# Tuning a nanobody, side chain by side chain

Our target is a gluconate 2-dehydrogenase subunit 3 family protein from Pseudomonadota.

Target sequence: MSNEPLTALECSVLDRLADTLIPPARDAICASQAGVSGPLLVQAETYAPDLPGRLRAVVSEATGIEPAAALTALKLRDSAAYDAFCETIAAIYFLSPQVRATIGFAGREPKPARVEVSDLEDLLMPVLEAGFAPRAV

Starting nanobody, numbered sequentially along the chain: QVQLVESGGGLVQAGGSLRLSCVVSGSVSNIIFMGWYRQAPGKQRELVAAIIPFGGTYYVDSVKGRFTISKDNAKKTVYLQMNSLKPEDTADYFCNLRALSLGLEVVWGQGTQVTVSS

Every structure and binding outcome we discuss is computed, and none is measured.

## 1. Positions 52 and 100

We begin with I to Q at position 52, in CDR2, and L to F at position 100, in CDR3. Set against the baseline, our best design so far, this mutant is predicted to be a far weaker binder.

Originally, I52 rests on target L124, and L100 on target L21 and C86. The mutant cannot be placed reliably on the target. Polar glutamine may suit its greasy neighbor poorly, or phenylalanine may be too bulky. We keep the starting design.

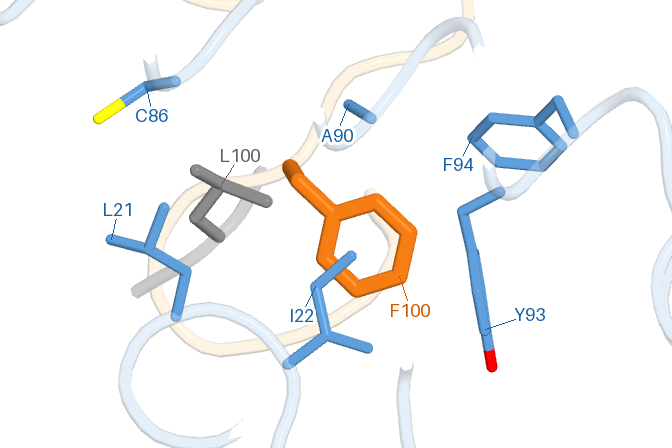
L to F at position 100, with the old side chain gray, the new one orange, and target residues including L21 and C86 blue. Each close-up shows one of several predicted models, with close polar atoms joined by dashes; some don't hold up in repeat predictions, and the text doesn't count them.

## 2. Position 53

Once P to Q at position 53 is introduced, the nanobody is predicted to become a much weaker binder.

This CDR2 proline sits against A90, A91 and F94 on a target helix. With glutamine, no dependable binding arrangement emerges. Presumably that nonpolar patch prefers a compact ring to a flexible amide, and proline may also brace the loop. P53 stays.

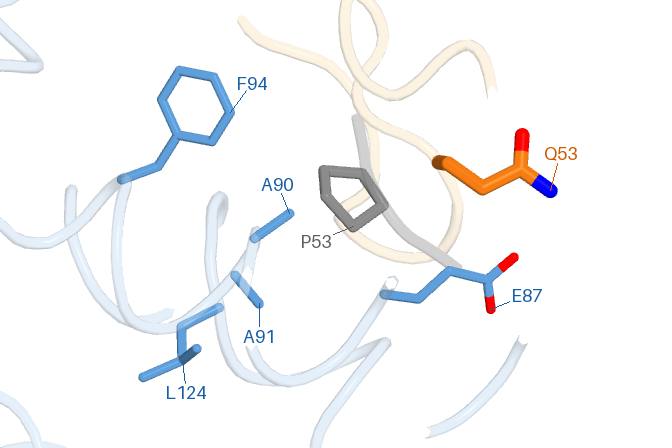
P to Q at position 53, with target A90, A91 and F94.

## 3. Positions 53 and 100

Now take P to F at position 53 with L to I at position 100. The computed outcome: a strongly destabilized complex.

Again the placement is too uncertain to give us new contacts. Both replacements are hydrophobic, so shape may matter, either at proline's patch around target A90 or at leucine's by target L21 and C86. Neither substitution is kept.

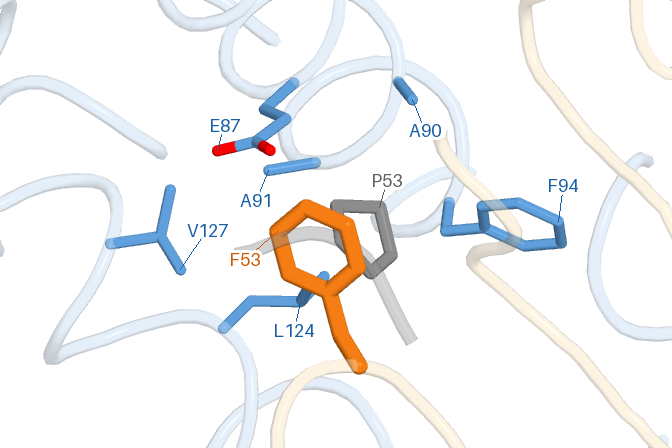
P to F at position 53, with target A90, A91 and F94.

## 4. Positions 54 and 57

F to Y at position 54 and T to F at position 57, applied together in CDR2, yield a tighter predicted binder.

Tyrosine keeps the backbone hydrogen bond to target E87 and adds a hydrogen bond to target T88, where phenylalanine only packed. It also picks up target L124 and L128 while leaving G131. Residue 57 just grazes target L123, before and after. Elsewhere, binder N30 gains target C86, and binder Y58 loses target L123. It is tempting to credit the new hydrogen bond, but two things change at once. Both enter the baseline.

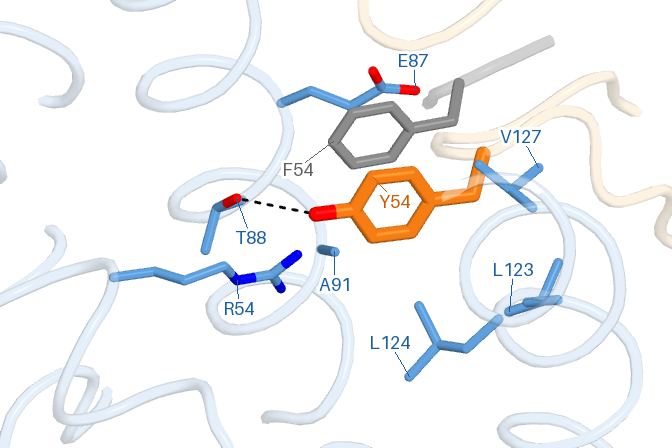
F to Y at position 54, with target E87, T88, A91 and V127.

## 5. Position 57

What about F back to T at position 57? Basically, it pushes predicted binding sharply downward.

The faint touch on target L123 disappears and the nanobody shifts. Binder R98 gains a salt bridge to target D27 and binder L104 meets target I22, but binder I52 and Y54 lose target F105 and V127, respectively. So F57 matters alongside Y54, although its own slim contact doesn't explain why. We retain it.

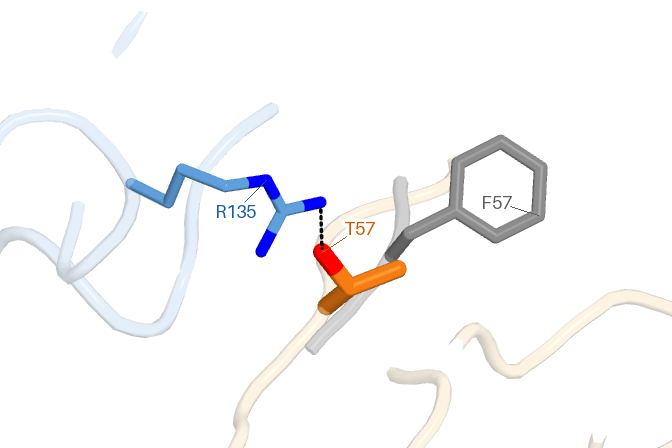
F to T at position 57, with target R135.

## 6. Position 54

The mutant with Y to W at position 54, set against the baseline, is a stronger binder in the prediction.

Tryptophan gives up the hydrogen bond to target T88 but keeps the backbone bond to target E87. As the complex adjusts, it leaves target L124, V127 and L128, and lies against target Y47, A48, E87, T88, A91 and A136. A broad aromatic surface appears to be worth more here than tyrosine's hydroxyl. We carry W54 forward.

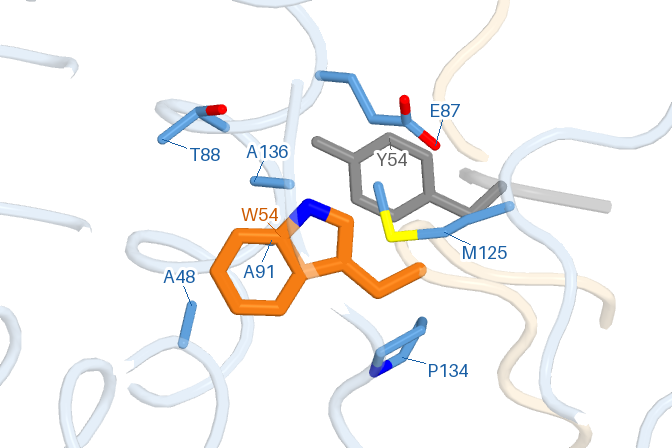
Y to W at position 54, with target A48, E87, T88 and A91.

## 7. Positions 30 and 53

Once we introduce N to Y at position 30 and P to N at position 53, the nanobody is expected to bind far more weakly.

In the baseline, N30 of CDR1 hydrogen-bonds to target D83 and leans on target C86, while P53 covers its nonpolar patch. We get no trustworthy complex for the mutant. Bulk at 30, the loss of proline, or both could be responsible. The baseline stands.

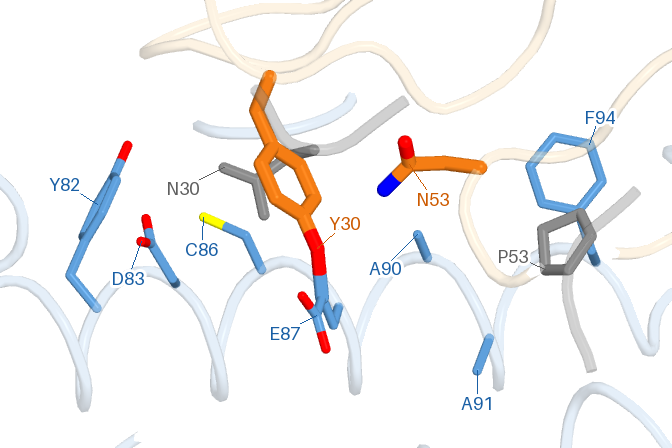
N to Y at position 30 and P to N at position 53, with target D83, C86, A90 and F94.

## 8. Position 30

Next is N to D at position 30. The predicted outcome: it greatly destabilizes the complex.

Aspartate has nearly asparagine's shape, but it puts a negative charge beside target D83, where there was a hydrogen-bond donor. Repulsion is the likely problem. The nanobody also moves, and its I52 loses target F105. We keep asparagine.

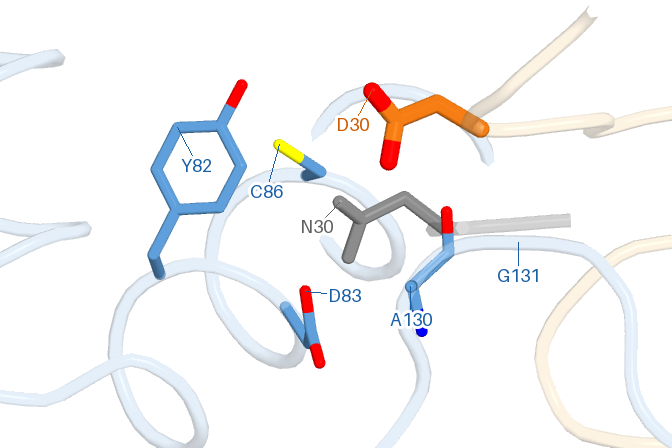
N to D at position 30, with target Y82, D83 and C86.

## 9. Position 51

I to R at position 51, applied in CDR2, yields a binder predicted to be about equivalent to the baseline.

Isoleucine has no lasting contact with the target, and arginine only brushes target D122. With a shift in position, binder W54 picks up target P112 and a backbone-to-backbone hydrogen bond with target A113, for no clear gain. Position 51 seems peripheral, and isoleucine remains.

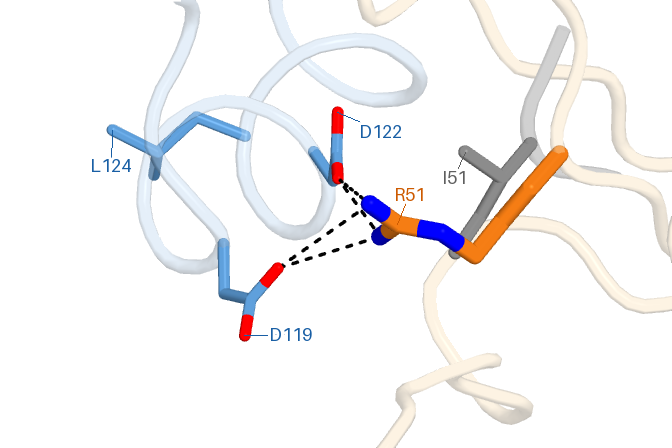
I to R at position 51, with target D119, D122 and L124.

## 10. Positions 31 and 104

Here we pair I to L at position 31, in CDR1, with L to G at position 104, in CDR3. Basically, the pair drives computed binding far down.

Residue 31 makes no consistent target contact either way. L104 by now only skims target L21 and P23, glycine loses even that, and the nanobody docks differently. Glycine may loosen CDR3, though we cannot exclude an indirect effect from position 31. Both are dropped.

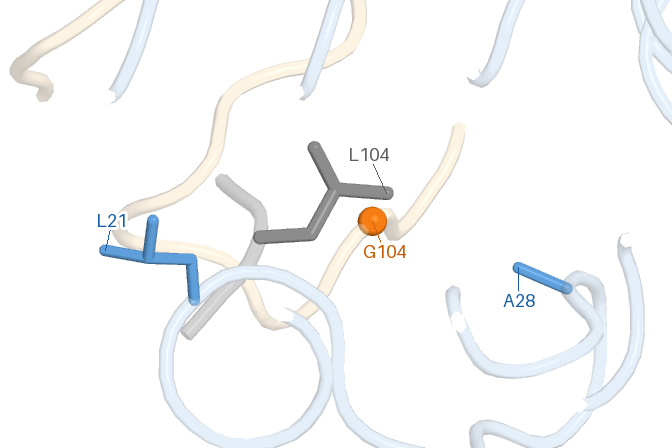
L to G at position 104, with target L21 and A28.

## 11. Positions 55 and 98

This mutant carries G to S at position 55, in CDR2, and R to Y at position 98, in CDR3. Compared with the baseline, it is a weaker predicted binder.

Residue 55 trades glancing contacts with target A113 and R114 for one with P134. Tyrosine rests on target I103, as arginine does. The nanobody shifts and its L100 loses target I22, which may contribute, but we cannot blame either substitution alone. We keep neither.

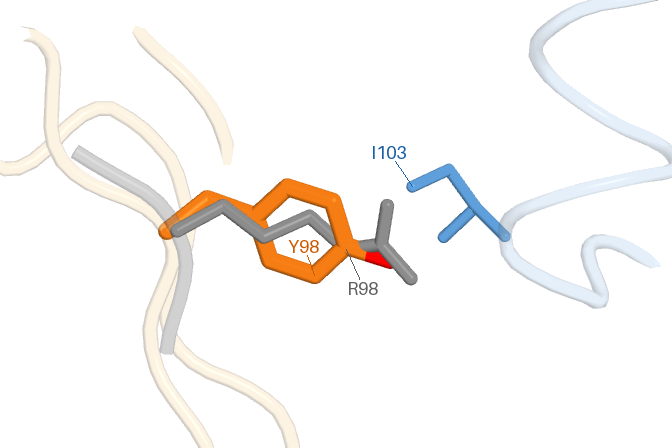
R to Y at position 98, with target I103.

## 12. Position 30

Once N to S at position 30 is in place, the modelled nanobody becomes a weaker binder.

Notice that serine still hydrogen-bonds to target D83 and still touches target C86, so the contacts don't explain the loss. The complex does shift, perhaps to accommodate the shorter side chain. N30 stays.

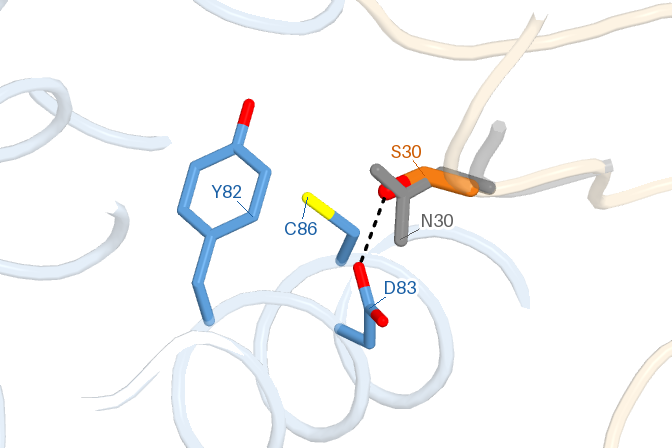
N to S at position 30, with target Y82, D83 and C86.

## 13. Position 55

Consider G to R at position 55. The modelled outcome: a severely destabilized complex.

Where glycine hardly meets the target, arginine presses against target D122 and L123, and the interface rearranges. Binder Y37 gains packing with target I103, and binder W54 with target A90 and F94. But binder F33 loses target F94, and binder P53 loses target A90 and A91. The long side chain seems to pry proline off its patch. We keep glycine.

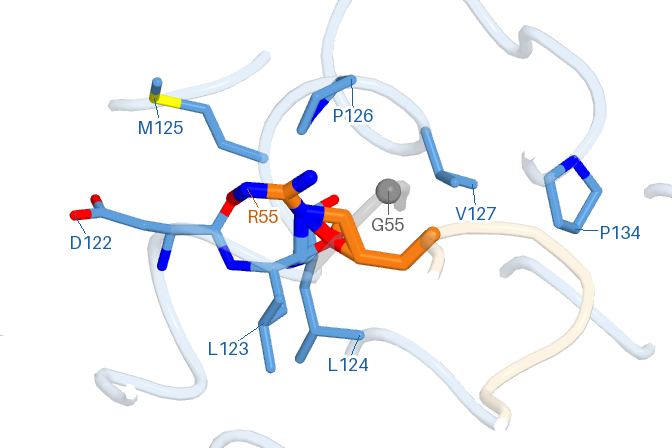
G to R at position 55, with target D122, L123 and L124.

## 14. Position 104

L to V at position 104, applied to the baseline, yields a binder predicted to hold the target more tightly.

Leucine's fleeting contacts with target L21 and P23 give way, with a shift in the complex, to valine packed against target I22. A shorter, branched hydrophobic side chain plausibly settles more neatly here. V104 joins the baseline.

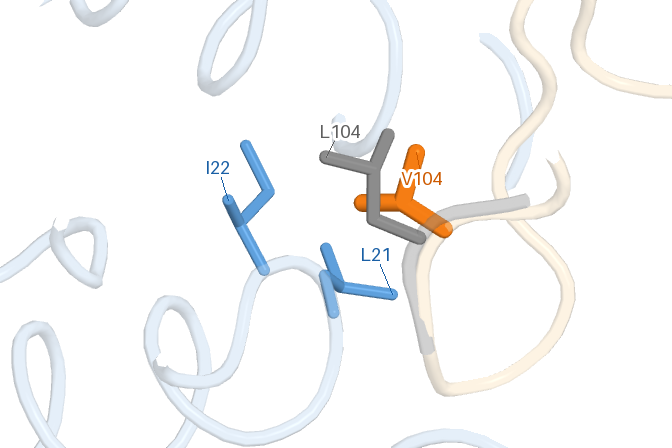
L to V at position 104, with target L21 and I22.

## 15. Positions 30 and 32

In CDR1, we combine N to G at position 30 with I to L at position 32. Basically, this pushes predicted binding steeply downward.

Glycine makes a backbone hydrogen bond to target E87 but loses target D83 and C86. Leucine keeps isoleucine's contact with target A90 but loses F94, and the binding arrangement changes. Either loss could matter. The baseline is unchanged.

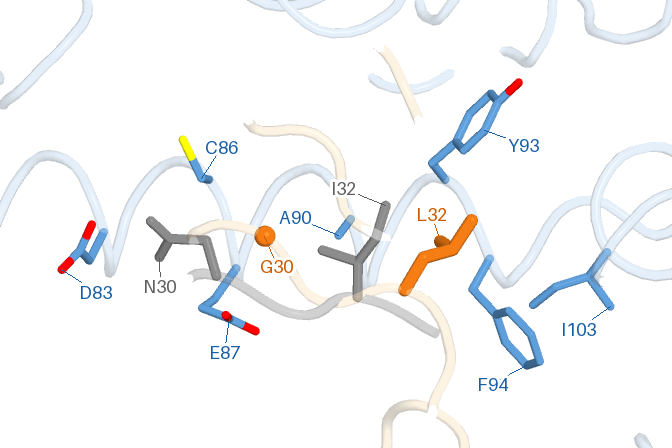
N to G at position 30 and I to L at position 32, with target D83, E87, A90 and F94.

## 16. Position 57

The mutant with F to V at position 57, set against the baseline, is predicted to be a roughly equivalent binder.

Phenylalanine now lightly touches target A130 and G131. In a shifted complex, valine sits against target V127, and binder I52 gains target F94. Valine resembles threonine in shape, which suggests that nonpolar character counts more than size here, though the two appear in different backgrounds. F57 stays.

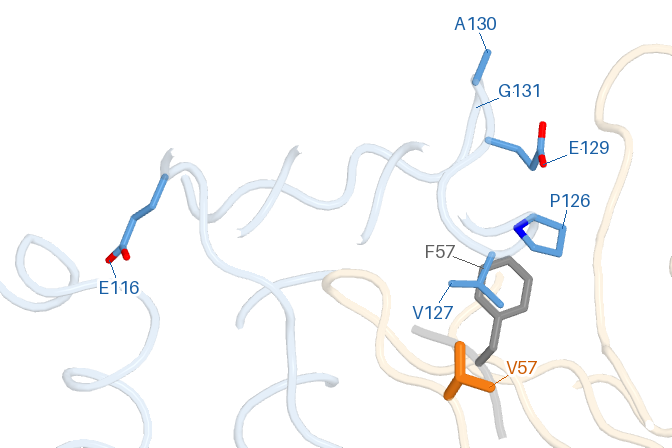
F to V at position 57, with target V127, A130 and G131.

## What this target wants

Our best design is mutant 14, predicted to bind far better than the start, with a confidently modelled interface. Overall it carries F to W at position 54, T to F at position 57 and L to V at position 104.

Final sequence: QVQLVESGGGLVQAGGSLRLSCVVSGSVSNIIFMGWYRQAPGKQRELVAAIIPWGGFYYVDSVKGRFTISKDNAKKTVYLQMNSLKPEDTADYFCNLRALSLGVEVVWGQGTQVTVSS

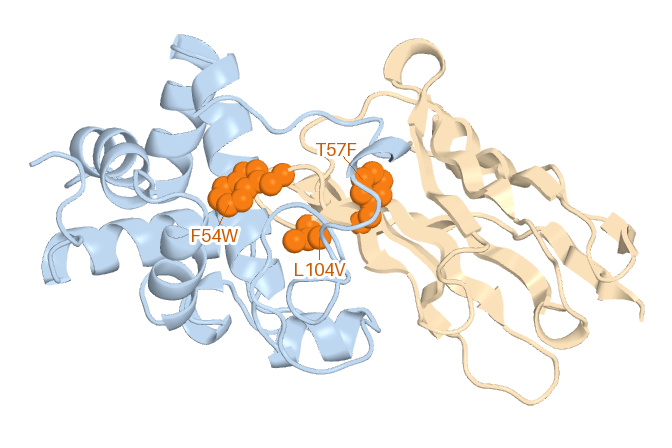
The whole final complex, with the target pale blue, the binder pale orange, and side chains that differ from the start as orange spheres.

So what should you take home? The predictions favor a closely fitted hydrophobic cover for the target helix running through A90, A91 and F94. The binder supplies I32, F33, compact P53 and the large aromatic W54. Beside them, a neutral amide at binder position 30 best suits target D83.

The framework takes part too, although no mutant probes it. Binder Y37 and Y58 hydrogen-bond to the backbone of target I103 and A106, while binder L47 and I52 join Y58 around target F105.

In CDR3, the favored side chains are aliphatic: L100 against target L21, I22 and C86, L102 against target L71, and V104 against target I22. Binder G103 adds backbone hydrogen bonds to target T20 and L21. At the edge of CDR2, position 57 fares best when nonpolar.

The predictions argue against a negative charge or serine at binder position 30, arginine at 55, and threonine at 57. They also favor leaving P53 alone, since every mutant that replaces it, singly or in a pair, fares far worse.